# An antibody Fv against an Acinetobacter DUF2237 protein

The starting design is an antibody Fv that meets its target, a DUF2237 domain-containing protein from Acinetobacter, mostly through the heavy chain.

Target: MSIHPDPAINRLNVLGEPLSSCCFDPITGYFRNGFCHTATTDLGQHTVCAQMTSEFLSFSQKTGNDLITPLPEVGFPGLKPGDFWCICVTRWVEAYQEGFAPPVKVQACHQAMLSYVPLDVIMEYAV

Starting Fv: VH: EVQLQQSGAELVKPGASVKLSCKASGYNFTSYQSYWVKQRPGQGPEWIGEILNFTGRPKFNEKFKSKATLTVDKSSSTAYIQLSSLTSEDSAVYYCSSKRRSKRKSLYYEYWGQGTTLTVSS VL: DVVMTQTPKFLLVSAGDRVTITCKASQSVDDLVAWYQQKPGQSPKLLIYYASNRQTGVPDRFTGSGYGTDFTFTISAVQAEDLAVYFCQQFDPLSYTFGGGTKLEIK

Predicted complex (target, then binder):
Amino acid sequence: MSIHPDPAINRLNVLGEPLSSCCFDPITGYFRNGFCHTATTDLGQHTVCAQMTSEFLSFSQKTGNDLITPLPEVGFPGLKPGDFWCICVTRWVEAYQEGFAPPVKVQACHQAMLSYVPLDVIMEYAV
Amino acid sequence: EVQLQQSGAELVKPGASVKLSCKASGYNFTSYQSYWVKQRPGQGPEWIGEILNFTGRPKFNEKFKSKATLTVDKSSSTAYIQLSSLTSEDSAVYYCSSKRRSKRKSLYYEYWGQGTTLTVSS
Amino acid sequence: DVVMTQTPKFLLVSAGDRVTITCKASQSVDDLVAWYQQKPGQSPKLLIYYASNRQTGVPDRFTGSGYGTDFTFTISAVQAEDLAVYFCQQFDPLSYTFGGGTKLEIK
């Protein structure tokens, strides 16, 4: 996919502040740069810096979003409870509705998340 | 101050459709889920379905999937249920509830409307 | 579907008595159980969520416990205003079902 975030899209978090890093080990982000940056080519909107829980990982696997199994061919390491990862916002919303939404690192969630989730809902899930 | 105001009683003929409303005030409606329950006299409640207010994404009890349609209007803070192809079995009190969860299990927000009586009679 | 079997269906007690109501789920629902009070002509009122957490404003005499399949709801000293139907609900995200209810009356 693209090596760089789209320069036409801001780098602000959901609080309107400069976007903080999500995680470098494992290195995350649609661009694998440790940030939940996005671009128009990021169709999945990997804007949510989520802390993995056993419940969310299990739910995700059951609903066709297997985050546990490594996929080395695309640089996906497989995730464990406690890991931080930039996930698709629609997968976070799906989990939220079912009661399995993981906590999020608010400062590392891209502002585009606000098009899908109200800020007060996001803040209820702050790590 | 927090209030869920449901629409008034309905008397309708078999085969018709009806749309019931649930208007919220005193809290941030958009951040909640709207939840619908059917209760016939002398019986326990039955869950019909829910809708996530900020996306309009519904989820149904399979029993009601072809009977009910759930919608929300964020601008008026109102949830709706439409019931189709009405029969006498649909005569009941219909409650709306507004719910929000948080990551901490010690926090749970839930409000209920007063109920709307639906009578389906020839 | 998860079936919630609630017992007893009816209780006649004196003020001050201890009341115990049970719900048994047909499969594990972890702690995803709520308990409701419904007074005549009123909507359901949430008392207990996640099996044991008391909702804001609910008196201490109302308690819940359980995990998996067996759940218990207790009123430690019944008061006259507790006359109602009580029911459990499992709220496992994949399905929602209610118990059949327990009608509580005071002698």

Numbering is sequential along each chain, and residues not labelled heavy or light are the target's. Every structure and outcome here is a computed prediction, with no experiment behind it.

In CDR-H2, heavy L52 and F54 rest against Y96 and its neighbours, heavy R57 hydrogen-bonds to Q97, and heavy K59 pairs with E98. Heavy N28 and S31 hydrogen-bond to D120. From the strongly basic CDR-H3, heavy R100 forms salt bridges with D120 and E124, while light P93 lies against E98 and F100. Each mutant is made from, and compared with, the best design so far, which I call the template.

## CDR-H2 and the base of CDR-H3

With heavy F54N and heavy R100K, predicted association is strongly disfavored relative to the template. No reliable pose emerges. The phenylalanine covered Y96, V117 and P118, a hydrophobic patch ill suited to a small amide. Lysine keeps the arginine's charge, so I suspect the lost ring, though this pair cannot prove it.

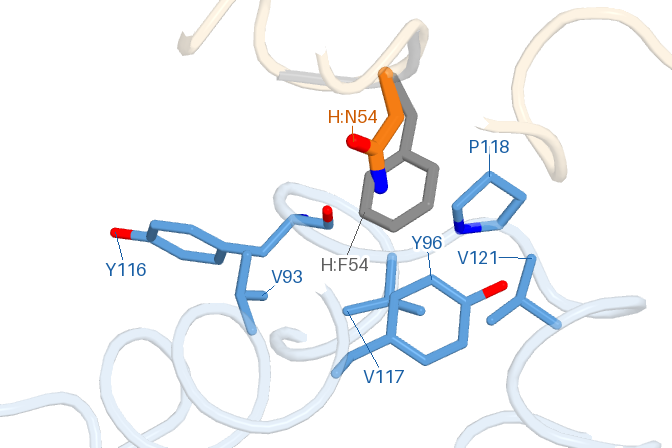
Heavy F54N overlaid on the template pose near Y96, V117 and P118, with the old side chain gray, the new one orange and target residues blue. The close-ups each come from a single predicted structure, whose polar contacts are dashed; the discussion ignores those that don't recur across predictions.

In simulations, the heavy K59Q mutant is predicted to bind less favorably than the template. The lysine's salt bridge to E98 gives way to a glutamine that only grazes Q97 and E98. Heavy E50 now sits near E98, so the lysine probably also offset repulsion between these acids.

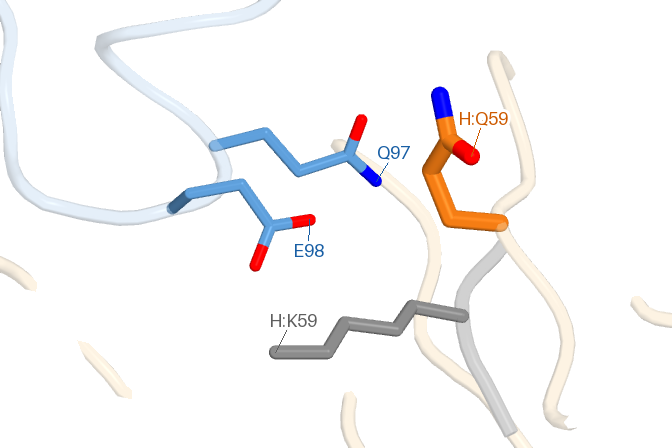
Heavy K59Q beside Q97 and E98.

The mutant with heavy I51M and heavy L52R is predicted to engage the target far less strongly, and its placement is uncertain. The isoleucine only brushed Q97, whereas the leucine lay against Y96 and Q97. A long, charged arginine may fit poorly there, but neither mutation is tested alone.

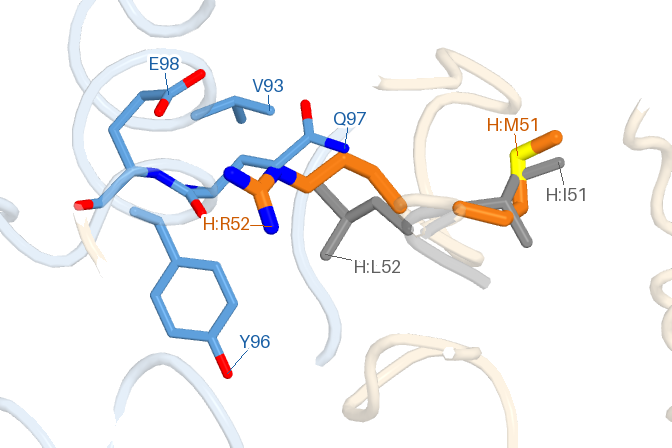
Heavy L52R and I51M overlaid on the template pose near V93, Y96, Q97 and E98.

Heavy K59Y with heavy R101I is expected to make the Fv stick much less tightly. The model finds no dependable pose. The lysine that paired with E98 and the arginine that lay against G99 both go, and losing their positive charge beside an acidic surface is a plausible cause.

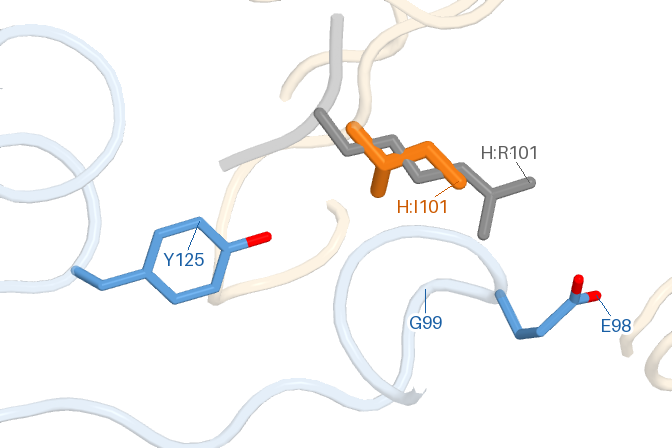
Heavy R101I with E98, G99 and Y125.

## CDR-L1, CDR-H2 and CDR-L3

For light V33L, predicted association is on par with the template. Neither side chain keeps contact with the target, and the template stays.

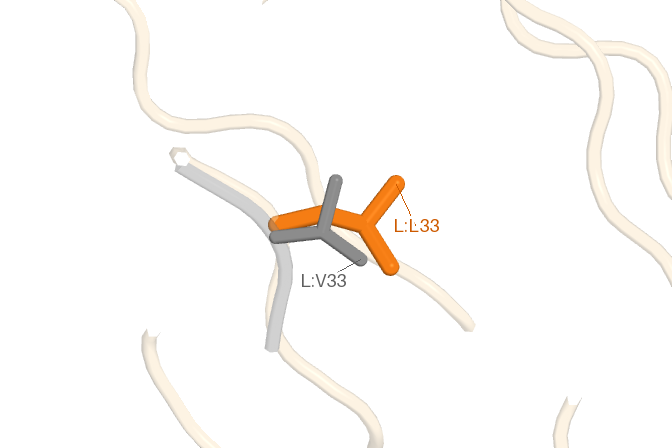
Light V33L, with no target residue close enough to draw.

Heavy R57S is computed to bind about as favorably as the template and is not kept. The arginine's contact with E94 and its side-chain hydrogen bond to Q97 disappear, but serine preserves the main-chain bond to Q97. The long side chain seems dispensable.

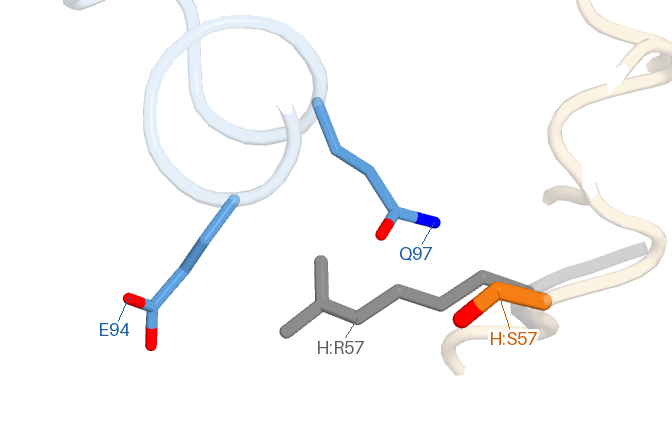
Heavy R57S beside E94 and Q97.

Light P93E is predicted to engage about as strongly as the template, which again stays. The proline touched E98 and F100, while the glutamate finds no lasting partner. Heavy R101 gains hydrogen bonds to the backbone of Y96 and Q97, perhaps compensating.

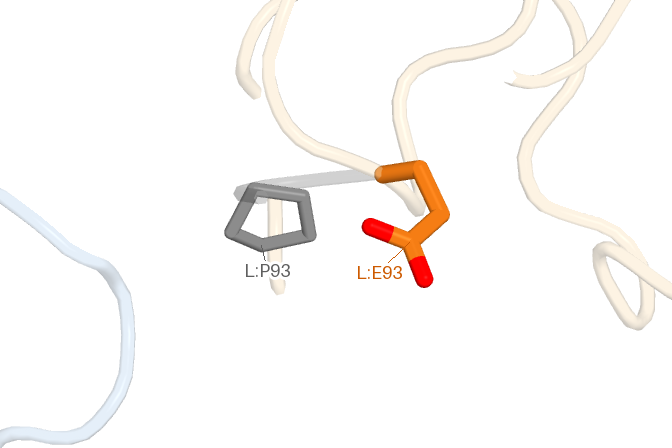
Light P93E with the old binder overlaid on the new pose and no target residue close enough to draw.

## CDR-H3 and neighbouring loops

Heavy K103W with light L94R is expected to make the Fv stick more tightly, and this mutant becomes the template. The tryptophan keeps the lysine's contacts with P103 and Y125, adds T53, and trades a hydrogen bond to A126 for a main-chain bond with E124. Light 94 goes from grazing E98 to placing a positive charge near K62, hardly an obvious benefit. The ring's broader packing is the likelier explanation, but it is not isolated.

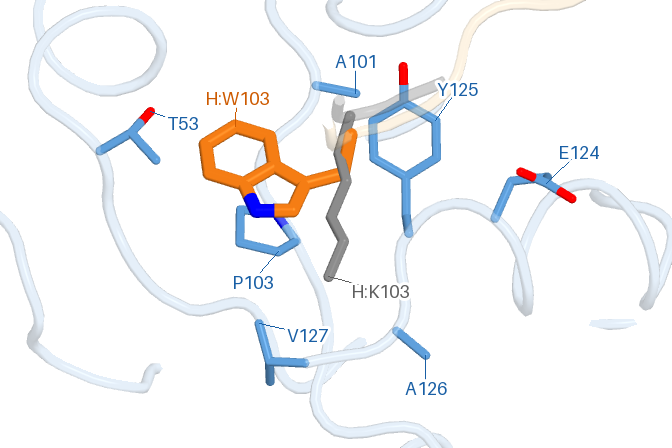
Heavy K103W among T53, P103, E124, Y125 and A126.

With heavy R104Y, predicted association is strongly disfavored. No pose is trustworthy, yet the arginine had no persistent target contact, so the contacts do not explain this. Its charge or its effect on loop shape may matter.

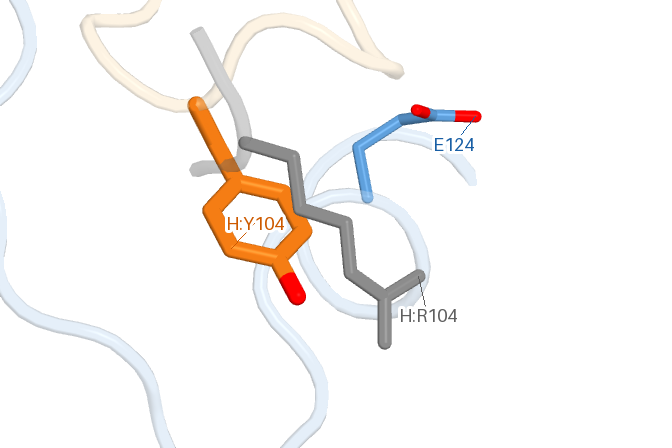
Heavy R104Y overlaid on the template pose near E124.

In simulations, the mutant with heavy F54S, heavy Y109K and light P93R is predicted to bind far less favorably. It has no well-defined pose. The template's phenylalanine covered Y96, V117, P118 and V121, its tyrosine hydrogen-bonded to E124, and its proline touched E98. Any of these losses could contribute, though a small polar residue at heavy 54 again accompanies a large drop.

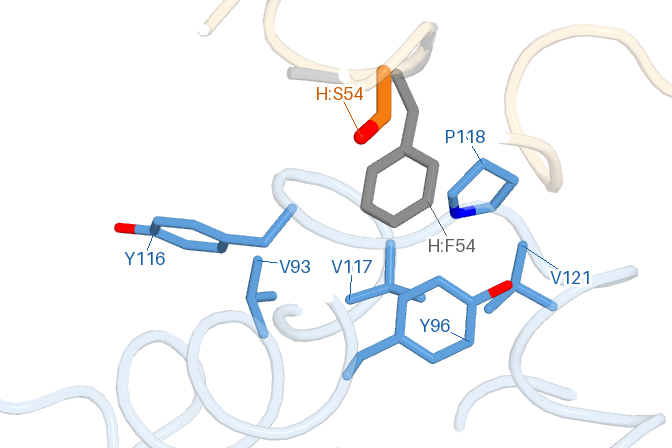
Heavy F54S overlaid on the template pose near Y96, V117, P118 and V121.

Heavy R100K alone is predicted to engage more strongly and is carried forward. In this template the arginine pairs only with E124, whereas lysine bridges both D120 and E124, its compact charged tip perhaps fitting better between them. Heavy R101 also gains hydrogen bonds to the backbone of Y96 and Q97. This points to heavy F54N as the problem in the first mutant, although the background differs.

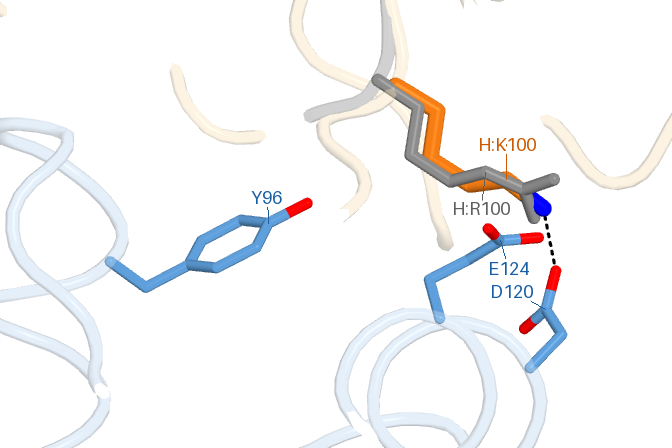
Heavy R100K with Y96, D120 and E124.

Heavy E110D is expected to leave the Fv sticking much as before, and it is not kept. Neither acid holds a contact with the target, and heavy K59 loses some packing against E98 at no evident cost.

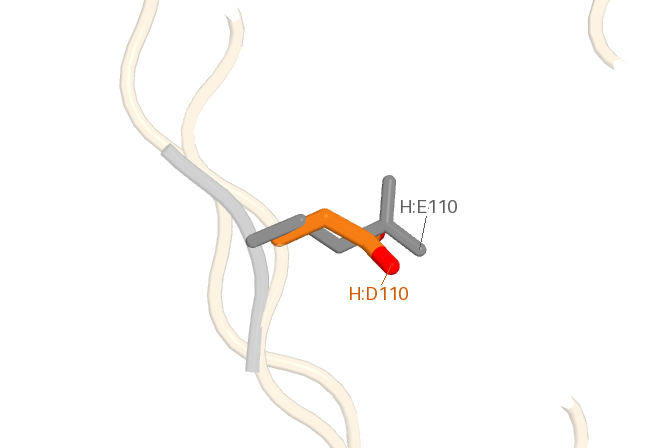
Heavy E110D, with no target residue close enough to draw.

## The loops facing Y96 to F100

With heavy S102R, heavy W103K and light Y96K, predicted association is favored, making this the new template. The pose shifts. Heavy R102 bonds to the backbone of E124 and lies against Y125, where serine engaged E124 itself. Heavy 103, a lysine again, leaves T53, P103 and Y125 to rest on F100 and share a main-chain bond with G99. Light K96 forms a salt bridge with E98, where tyrosine had no lasting contact.

Meanwhile heavy S31 moves from D120 to Y96, and heavy Q33 takes hold of Q97 as heavy R57 lets go. Added positive charge plausibly suits this surface, but no single mutation can take the credit.

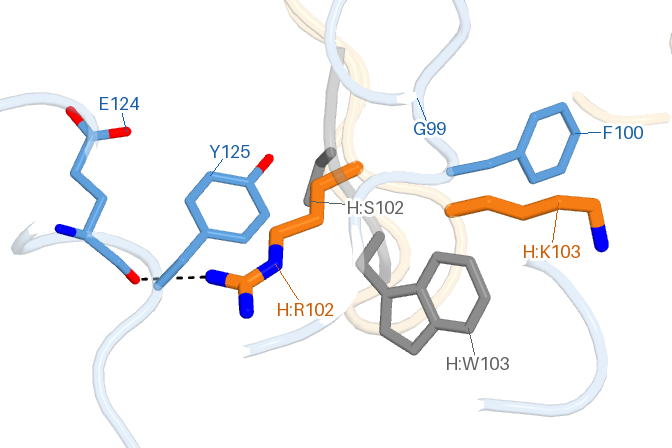
Heavy W103K and S102R with the old binder overlaid on the new pose, near G99, F100, E124 and Y125.

The mutant with heavy S31T, Q33N and R104Y is computed to bind less favorably than the template. Threonine keeps the bond to Y96 and adds contact with V121, but the shorter asparagine holds only the backbone of Q97, losing its side chain. Heavy R104 had formed a salt bridge with E55 in this pose. Tyrosine merely rests against E55 and takes over the G99 and F100 contacts from heavy K103. The lost polar interactions probably outweigh the new packing.

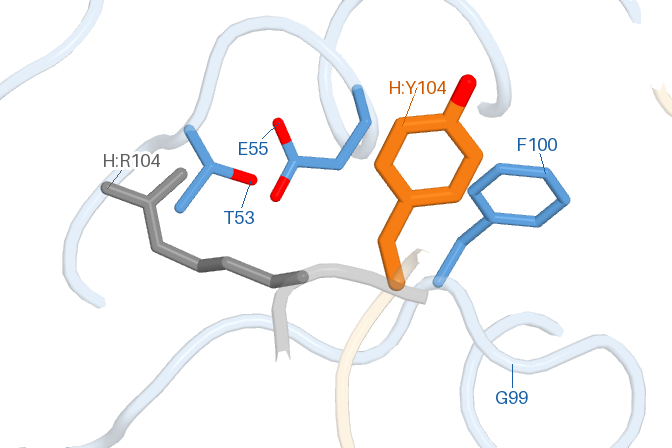
Heavy R104Y among T53, E55, G99 and F100.

The mutant with heavy L52F, F54L and R101L is predicted to engage far less strongly. Heavy F52 adds contact with V93, but heavy L54 reaches only V117 and P118, giving up V93, Y96 and V121. Heavy L101 still touches E98 but loses the arginine's salt bridge to it and hydrogen bond to the Q97 backbone. Both the reduced cover and the lost charge are likely contributors.

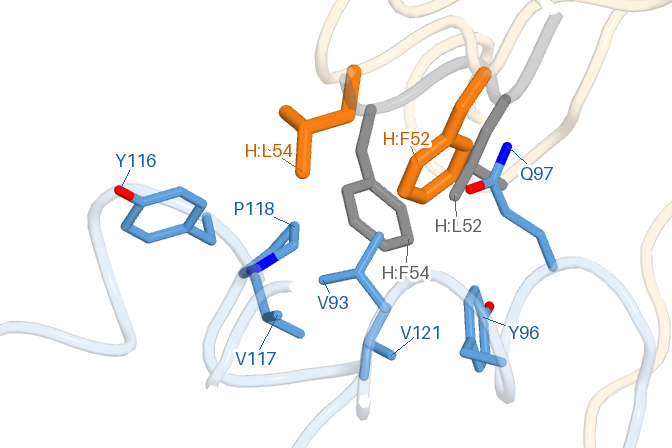
Heavy F54L and L52F among V93, Y96, Q97, V117, P118 and V121.

## What this target wants

The best design carries heavy R100K and S102R with light L94R and Y96K, and heavy 103 is back to its original lysine. Its interface is confidently modelled, and it is predicted to bind far better than the start.

Final Fv: VH: EVQLQQSGAELVKPGASVKLSCKASGYNFTSYQSYWVKQRPGQGPEWIGEILNFTGRPKFNEKFKSKATLTVDKSSSTAYIQLSSLTSEDSAVYYCSSKKRRKRKSLYYEYWGQGTTLTVSS VL: DVVMTQTPKFLLVSAGDRVTITCKASQSVDDLVAWYQQKPGQSPKLLIYYASNRQTGVPDRFTGSGYGTDFTFTISAVQAEDLAVYFCQQFDPRSKTFGGGTKLEIK

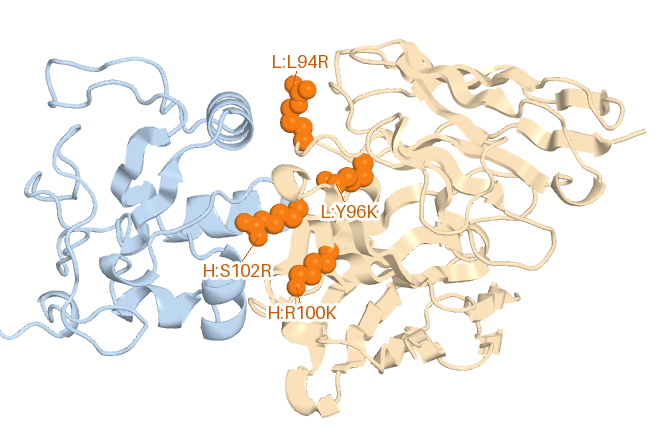
The final complex, with the target pale blue, the binder pale orange and side chains that differ from the start as orange spheres.

The predictions favor a hydrophobic anchor surrounded by positive charge. The anchor is phenylalanine at heavy 54, covering V93, Y96, V117, P118 and V121, with leucine beside it at heavy 52. Around it, they favor lysine at heavy 100 for E124, arginine at heavy 104 for E55, and heavy K59, heavy R101 and light K96 converging on E98. Heavy Q33 has the reach to hydrogen-bond with Q97, while heavy R102 and K103 lie against Y125 and F100. Only heavy 59, 100 and 104 among these were varied alone, so the rest is less certain.

The changes to avoid, by these predictions, are shrinking heavy 54, crowding heavy 52, and neutralizing heavy 59, 101 or 104. The substitutions tried alone at heavy 57 and 110 and light 33 and 93 make little predicted difference.